# A nanobody against a DUF4440 domain-containing protein

The starting design is a 126-residue nanobody that meets its target, a DUF4440 domain-containing protein from Gammaproteobacteria, with all three CDR loops.

Target sequence: MSEILESEIREQEDNLRRAMLSSDIARLDQALAENLIFTNHLGQRVDKCMDLEAHKAGLLRLTSIELSGQRILVSGQNTAVVSVKADIEGTYSGHPAGGRFAFTRVWSKDSGQWQVIAAHSGIVA

Starting design: QVQLVESGGGLVQAGGSLRLSCAASGNFYYDNTIGWYRQTPGSQRELVATIRNPLYFYAGNTNYVDSVKGRFTISGDNAKNTVYLQMSSLKPEDTAVYYCNLRLFNVVRREEYDYWGQGTQVTVSS

Here is the predicted structure of the unmutated complex.
Amino acid sequence: MSEILESEIREQEDNLRRAMLSSDIARLDQALAENLIFTNHLGQRVDKCMDLEAHKAGLLRLTSIELSGQRILVSGQNTAVVSVKADIEGTYSGHPAGGRFAFTRVWSKDSGQWQVIAAHSGIVA
Amino acid sequence: QVQLVESGGGLVQAGGSLRLSCAASGNFYYDNTIGWYRQTPGSQRELVATIRNPLYFYAGNTNYVDSVKGRFTISGDNAKNTVYLQMSSLKPEDTAVYYCNLRLFNVVRREEYDYWGQGTQVTVSS
């Protein structure tokens, strides 16, 4: 059971990565919960609407996301926590937006499909 | 709306140091550039230093006018909604009113907002 759920989460994480790389609004909308709580690398709150609009408006353009060190903690049948590092390349508002980041994401299937309900990003030196 | 309050100005001898603070209150939008400008009577307001805080995947980027490089440092304290300008090796030509500026970009509304503080006087005596 845990191995099946971990496999599902690995697939969801890869789907999220690909959606971010292609700025696929429909896929991002499906993957992110309406009440998403995202705290960024500066301690600022970013909600789902801000995240989608950054992609939609062409402000955020990612050209590479290389993941490493992925850890998945499945809790019950409807919740999983992911910890992962990402080497990112891209631009935001015409400025470089790359670097090495660590993410913690909480996935929930309470809506009937896996969605991110919480996330935190931090810069890795 | 956002309010900016500068503090830390005053009179200091050449070679001395001051730290200016800019405290922000009210609604604080995420994508921002905050900075310090200065002005002497009869002159245009001059950029001194800025720090850019984009929403995504980008370490804050600082920029300085050449005349203050190596002497002034801009930094932020997100817990206090405050930005600082640490001024060292002050010269008489640094004498000016220093203004805090906050430029916000609201990603959802695609609108830019520009806020200024009231200014704080810095006087460097020779």

Every structure and outcome here is a prediction, with no experimental measurement behind it. Numbering is sequential along each chain rather than by antibody convention.

CDR2 sits centrally, placing the binder's Tyr56 and Phe57 against a largely hydrophobic surface. CDR1 lies beside target Gln44 and Tyr92, while CDR3 covers the helix carrying target Met50, Glu53 and Ala54.

## CDR1 and the approach to CDR2

Round 1 changes binder Asp31, which rests against target Tyr92 and hydrogen-bonds to it, to Ser. With this mutation, the predicted verdict for binding is impairment. No reliable pose emerges, but serine may be too short to keep the contact.

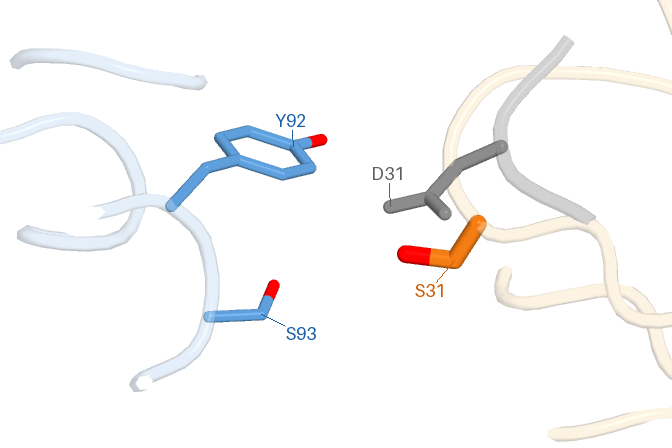
Binder Asp31 (gray) to Ser (orange), overlaid on the earlier pose, with target Tyr92 and Ser93 in blue. Only one of the repeated predictions is pictured each time, with dashes for its possible hydrogen bonds; only those that persist from model to model count as bonds in the text.

Round 2 changes binder Tyr30, whose backbone hydrogen-bonds to target Gln44, to Ala. Computed affinity declines relative to the running best, and the pose is uncertain. Alanine could make the same backbone bond, so that contact does not explain the loss.

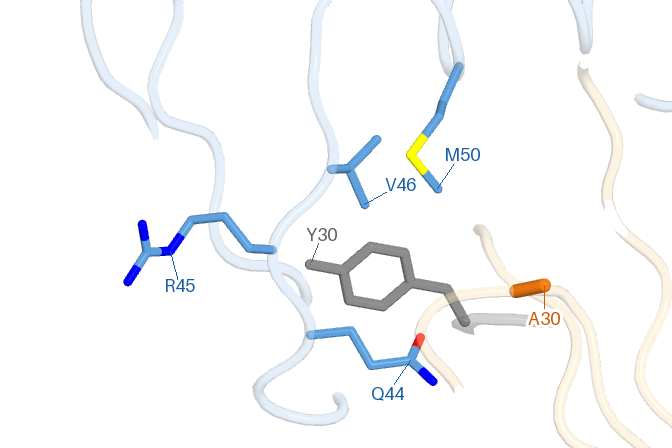
Binder Tyr30 to Ala, with target Gln44, Arg45, Val46 and Met50.

Round 3 changes binder Arg52, which leans on target His95, to Pro. The variant is likely a poorer binder, and it cannot be placed reliably. Proline's constrained backbone may distort the start of CDR2.

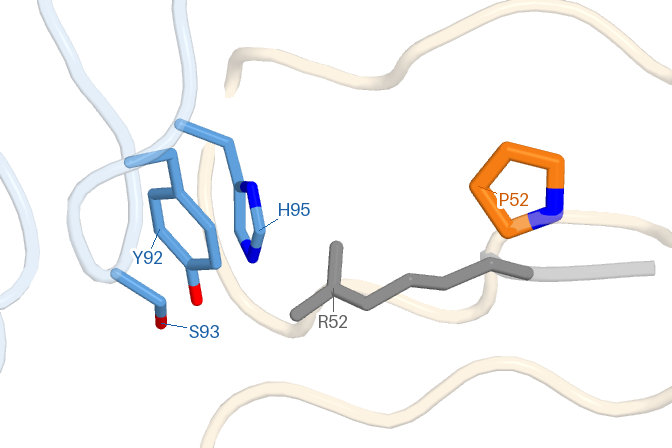
Binder Arg52 to Pro, with target Tyr92, Ser93 and His95.

## The hydrophobic pocket

Round 4 changes binder Phe57 to Ala. The original ring sits among target Leu60, Leu62, Ile88, Ala97, Phe101 and Phe103, while its backbone bonds to target Gly98. Checked in silico, this looks like a downgrade. No dependable pose results, but a methyl group would presumably leave the pocket underfilled.

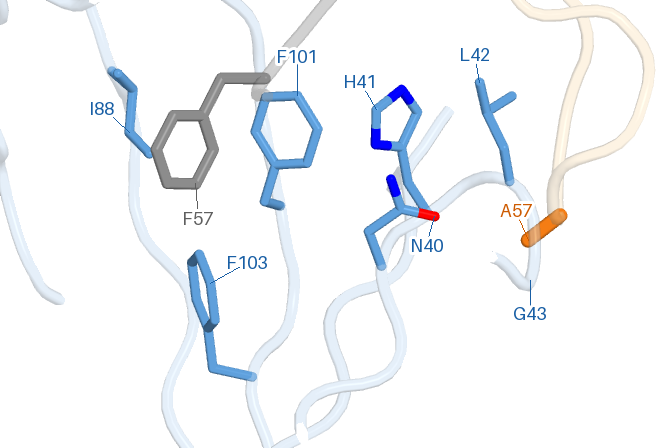
Binder Phe57 to Ala, overlaid on the earlier pose, with target Ile88, Phe101 and Phe103.

Round 5 changes the same pocket residue, Phe57, to Asn. The mutation is predicted to reduce affinity, again without a clear pose. A small polar amide is probably a poor partner for these nonpolar walls.

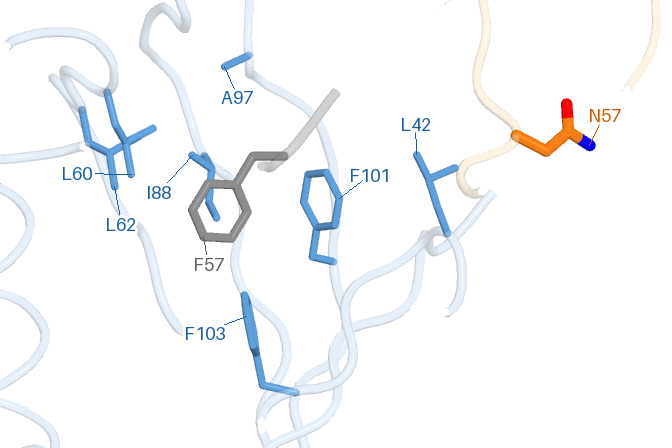
Binder Phe57 to Asn, overlaid on the earlier pose, with target Leu60, Leu62, Ile88 and Phe101.

## The strand beside CDR1

Round 6, still working from the starting design, changes binder Tyr29, which only grazes target Gln44, to Asp. The predicted verdict is improvement, and this becomes the running best. Asp29 lies against target Gln44 and Arg45 and hydrogen-bonds to the Arg45 backbone. The binder's Phe28 gains a backbone bond to target Gln44, while its Tyr58 loses contact with target Ala97. A short carboxylate plausibly suits this strand because it accepts a hydrogen bond near a positive side chain.

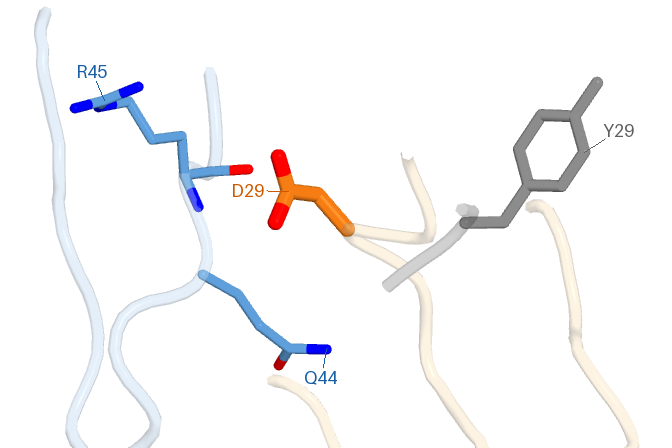
Binder Tyr29 to Asp, with target Gln44 and Arg45.

## The central aromatics and their surroundings

Round 7 changes binder Phe57 to Leu, Tyr58 to Gln, Phe105 to Lys and Arg110 to Pro. The first three originally touch the pocket, target His41 and target Leu59, respectively, and Arg110 forms a salt bridge with target Glu53. Computed affinity falls far below the running best, with no trustworthy pose. Removing aromatic surface and a charge pair together may explain the drop.

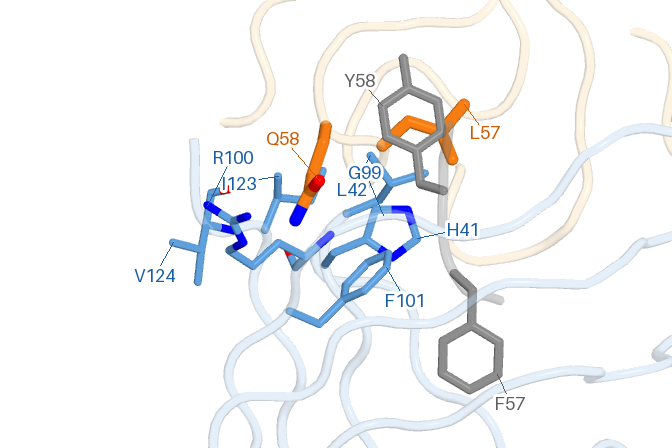
Binder Phe57 to Leu and Tyr58 to Gln, overlaid on the earlier pose, with target His41, Phe101 and Ile123.

Round 8 changes binder Asp29 to Lys, Asp31 to Glu, Asn53 to Asp and Tyr56 to Asp. The first three contact target Arg45, Tyr92 and Leu42, respectively. Tyr56 hydrogen-bonds to target Asp51 and nestles among target Phe38, Val46, Ala54, Leu60 and Tyr92. The result is likely a far poorer binder, and its placement is unresolved. Repulsion could contribute, since the old pose would put lysine near target Arg45 and aspartate near target Asp51.

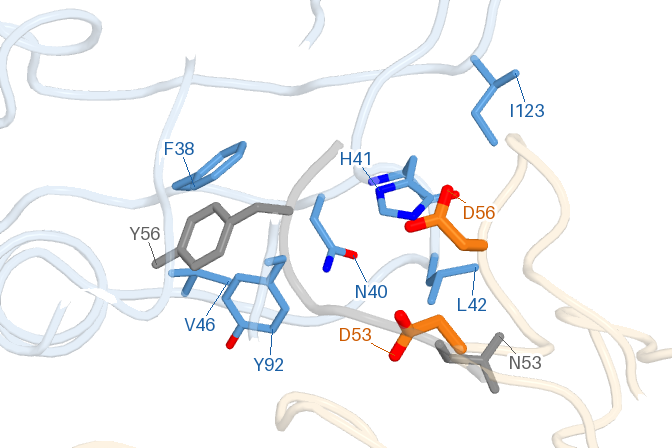
Binder Tyr56 to Asp and Asn53 to Asp, overlaid on the earlier pose, with target Phe38, Leu42, Val46 and Tyr92.

Round 9 changes binder Phe28 to Ile, Asp31 to Asn, Tyr56 to Glu and Phe57 to Ser. Their partners include target Gln44, Tyr92, Asp51 and the pocket, in that order. In silico this looks like a large downgrade, with no reliable pose. Losing both central rings is a plausible cause, though no mutation is isolated.

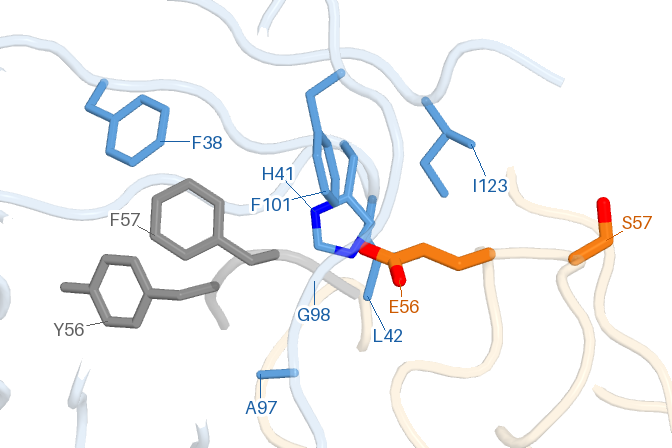
Binder Tyr56 to Glu and Phe57 to Ser, overlaid on the earlier pose, with target Phe38, Ala97 and Phe101.

Round 10 changes binder Arg52 to Asn, Tyr58 to Val, Phe105 to Met and Val107 to Asn. The old residues touch target His95, His41, Leu59 and the helix, respectively. The combination is predicted to reduce affinity sharply. Without a credible pose the cause stays open, although thinner hydrophobic cover from CDR3 may contribute.

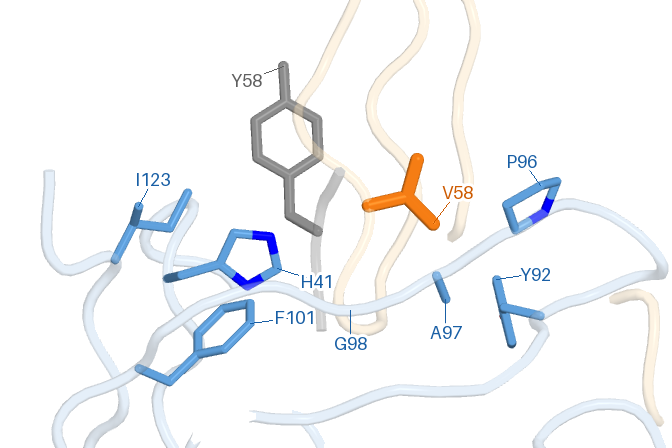
Binder Tyr58 to Val, with target His41, Pro96, Ala97 and Phe101.

## The helix under CDR3

Round 11 changes binder Val107, which contacts target Glu53, Ala54 and Leu59, to Ile. The computed verdict is improved binding, so Ile107 joins Asp29 in the running best. Isoleucine keeps target Ala54 and Leu59 and trades Glu53 for Met50. Binder Leu55 also reaches target Met50, while binder Tyr56 loses target Val46. The extra carbon probably fits this nonpolar patch more fully.

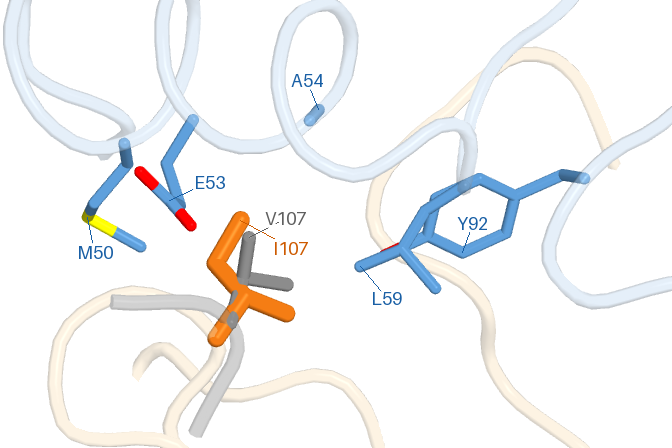
Binder Val107 to Ile, with target Met50, Glu53, Ala54 and Leu59.

## CDR2 in and around the pocket

Round 12 changes binder Pro54, which rests on target Tyr92, to Asn. Modelled affinity declines relative to the running best. Asn54 still touches Tyr92, but binder Leu55 shifts from target Met50 to Val46. Proline may help hold this version of the loop in shape.

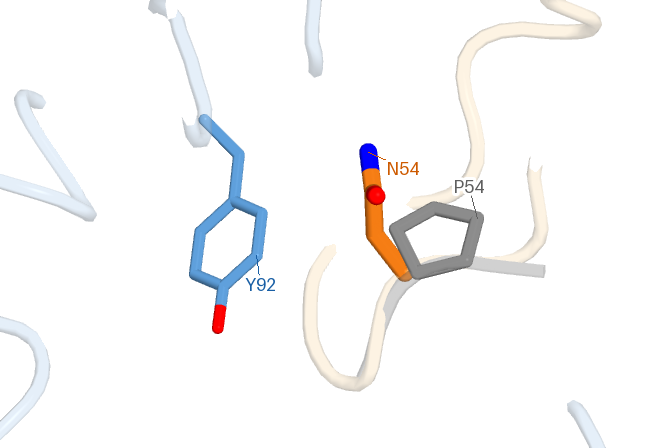
Binder Pro54 to Asn, with target Tyr92.

Round 13 changes binder Arg52 to Gly, Phe57 to Arg, Tyr58 to Phe and Arg110 to Lys. Beforehand, the arginines meet target His95 and Glu53, Phe57 fills the pocket, and Tyr58 contacts target His41, Pro96 and Ala97. This is likely a much poorer binder, with no convincing pose. Burying a charge in the pocket would be costly, but the other mutations may share the blame.

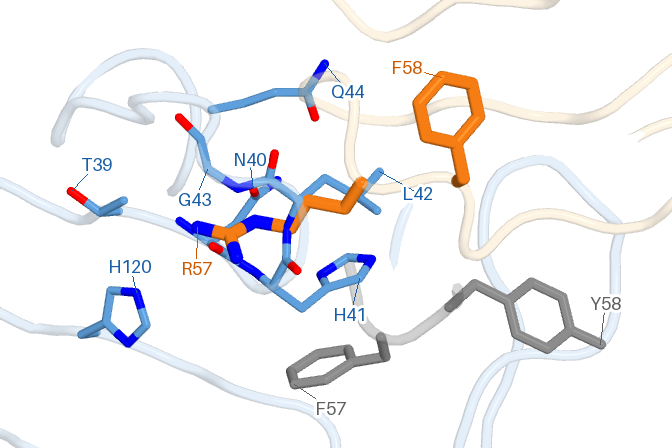
Binder Phe57 to Arg and Tyr58 to Phe, overlaid on the earlier pose, with target Asn40, His41 and Leu42.

Round 14 changes binder Asn32 to Tyr, Arg52 to Glu, Pro54 to Asn and Tyr58 to Pro. Asn32 only brushes target Gln44, Arg52 and Pro54 touch target His95 and Tyr92, and Tyr58 meets target His41, Pro96 and Ala97. Checked in silico, this looks like an upgrade, and all four mutations carry forward.

Pro58 now lies against target Phe101 and Ile123, and Asn54 keeps target Tyr92. Tyr32 makes only glancing contacts, and Glu52 has no steady partner. Binder Phe57 exchanges its backbone bond to target Gly98 for one to His41, gaining target Tyr92 and losing Phe103. The loop appears to have reseated, which may be why it accommodates Asn54, a mutation that was unfavorable alone. No single change can take the credit.

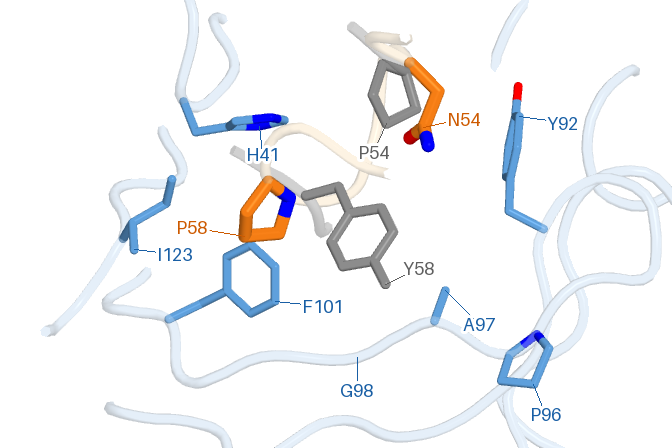
Binder Tyr58 to Pro and Pro54 to Asn, with target His41, Tyr92, Phe101 and Ile123.

Round 15 changes binder Asn54 to Tyr, Phe57 to Leu, Phe105 to Tyr and Ile107 to Val. The old residues touch target Tyr92, the pocket, target Leu59 (faintly) and the helix, respectively. Together, the mutations are predicted to reduce affinity. Tyr54 adds contacts with target His41 and Ala97, but Leu57 misses target Ile88 and Phe101, Val107 leaves the helix, and Tyr105 has no stable contact. The lost hydrophobic packing probably outweighs the gains.

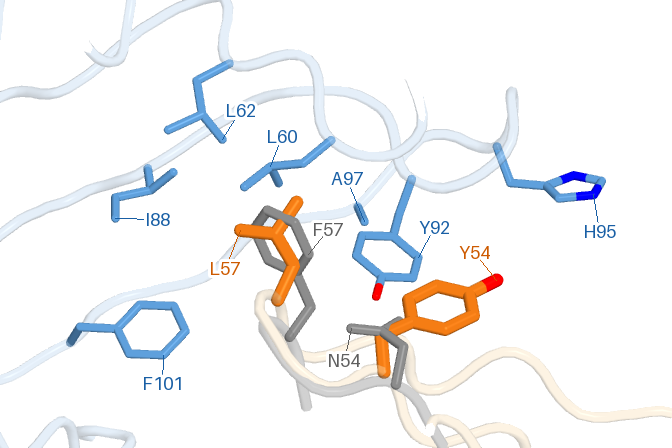
Binder Phe57 to Leu and Asn54 to Tyr, with target Leu60, Leu62, Ile88, Tyr92 and Phe101.

Round 16 changes only the binder's pocket residue, Phe57, to Glu. The predicted verdict is severe impairment. Glu57 keeps the backbone bond to target His41 but abandons the pocket for His95, and binder Pro58 loses target Phe101. The likely reason is that a carboxylate gains little in exchange for shedding water among nonpolar residues.

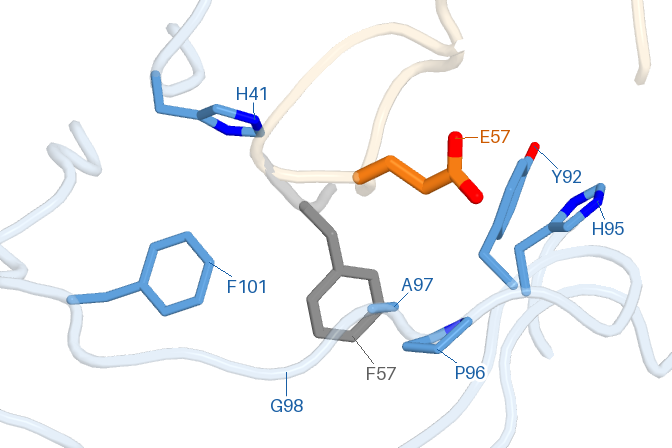
Binder Phe57 to Glu, with target His41, Tyr92, His95 and Phe101.

## The strand at target Arg45

Round 17 changes binder Asp29, which touches target Gln44 and Arg45 and bonds to the latter's backbone, to Trp. Computed affinity declines relative to the running best. Trp29 touches both residues but lacks the hydrogen bond, suggesting that polar fit matters more here than bulk.

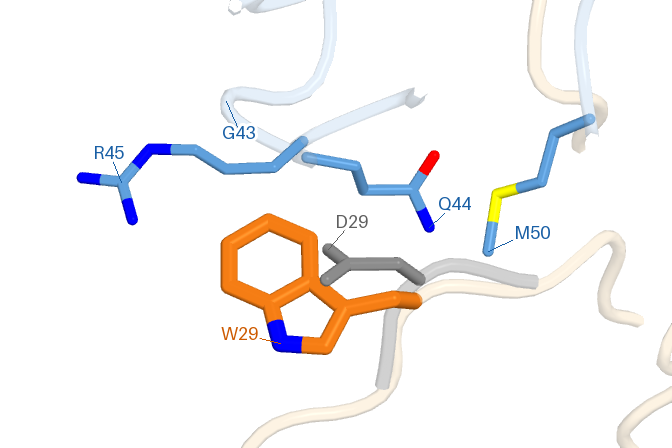
Binder Asp29 to Trp, with target Gly43, Gln44, Arg45 and Met50.

## The whole interface

The overall best is the round 14 design, carrying Tyr29 to Asp, Asn32 to Tyr, Arg52 to Glu, Pro54 to Asn, Tyr58 to Pro and Val107 to Ile. It is predicted to bind far better than the start, with moderate confidence in the modelled interface.

Final design: QVQLVESGGGLVQAGGSLRLSCAASGNFDYDYTIGWYRQTPGSQRELVATIENNLYFPAGNTNYVDSVKGRFTISGDNAKNTVYLQMSSLKPEDTAVYYCNLRLFNIVRREEYDYWGQGTQVTVSS

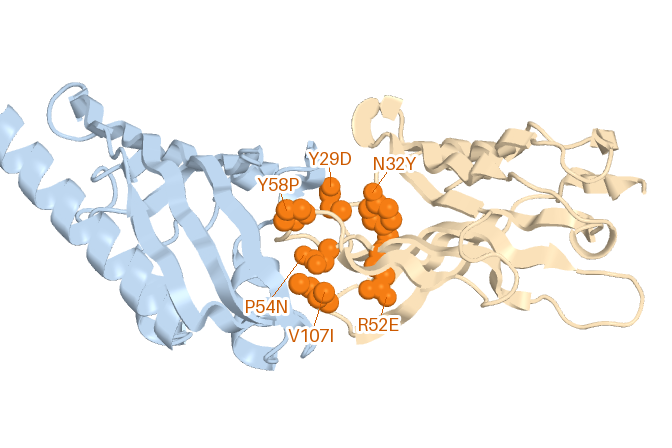
The final complex, with the target pale blue, the binder pale orange and side chains that differ from the start as orange spheres.

The predictions favor, above all, phenylalanine at binder position 57, filling the pocket formed by target Leu60, Leu62, Ile88 and Phe101. Small, polar or charged replacements are best avoided. Binder Tyr56 combines ring packing with a hydrogen bond to target Asp51, and binder Pro58 meets target Phe101 and Ile123, although both positions are tested only in combinations.

In CDR1, the predictions favor Asp29 over large aromatics beside target Arg45, Asp31 against target Tyr92, and keeping Tyr30. In CDR3, they prefer isoleucine to valine at 107, and the best design retains the salt bridge from Arg110 to target Glu53. Proline depends on context, being unfavorable at binder position 52, preferable to asparagine at 54 in the earlier loop, and part of the favored combination at 58. Overall, the modelled target rewards a binder with an aromatic center, short hydrogen-bonding side chains at the edge and close hydrophobic contact along the helix.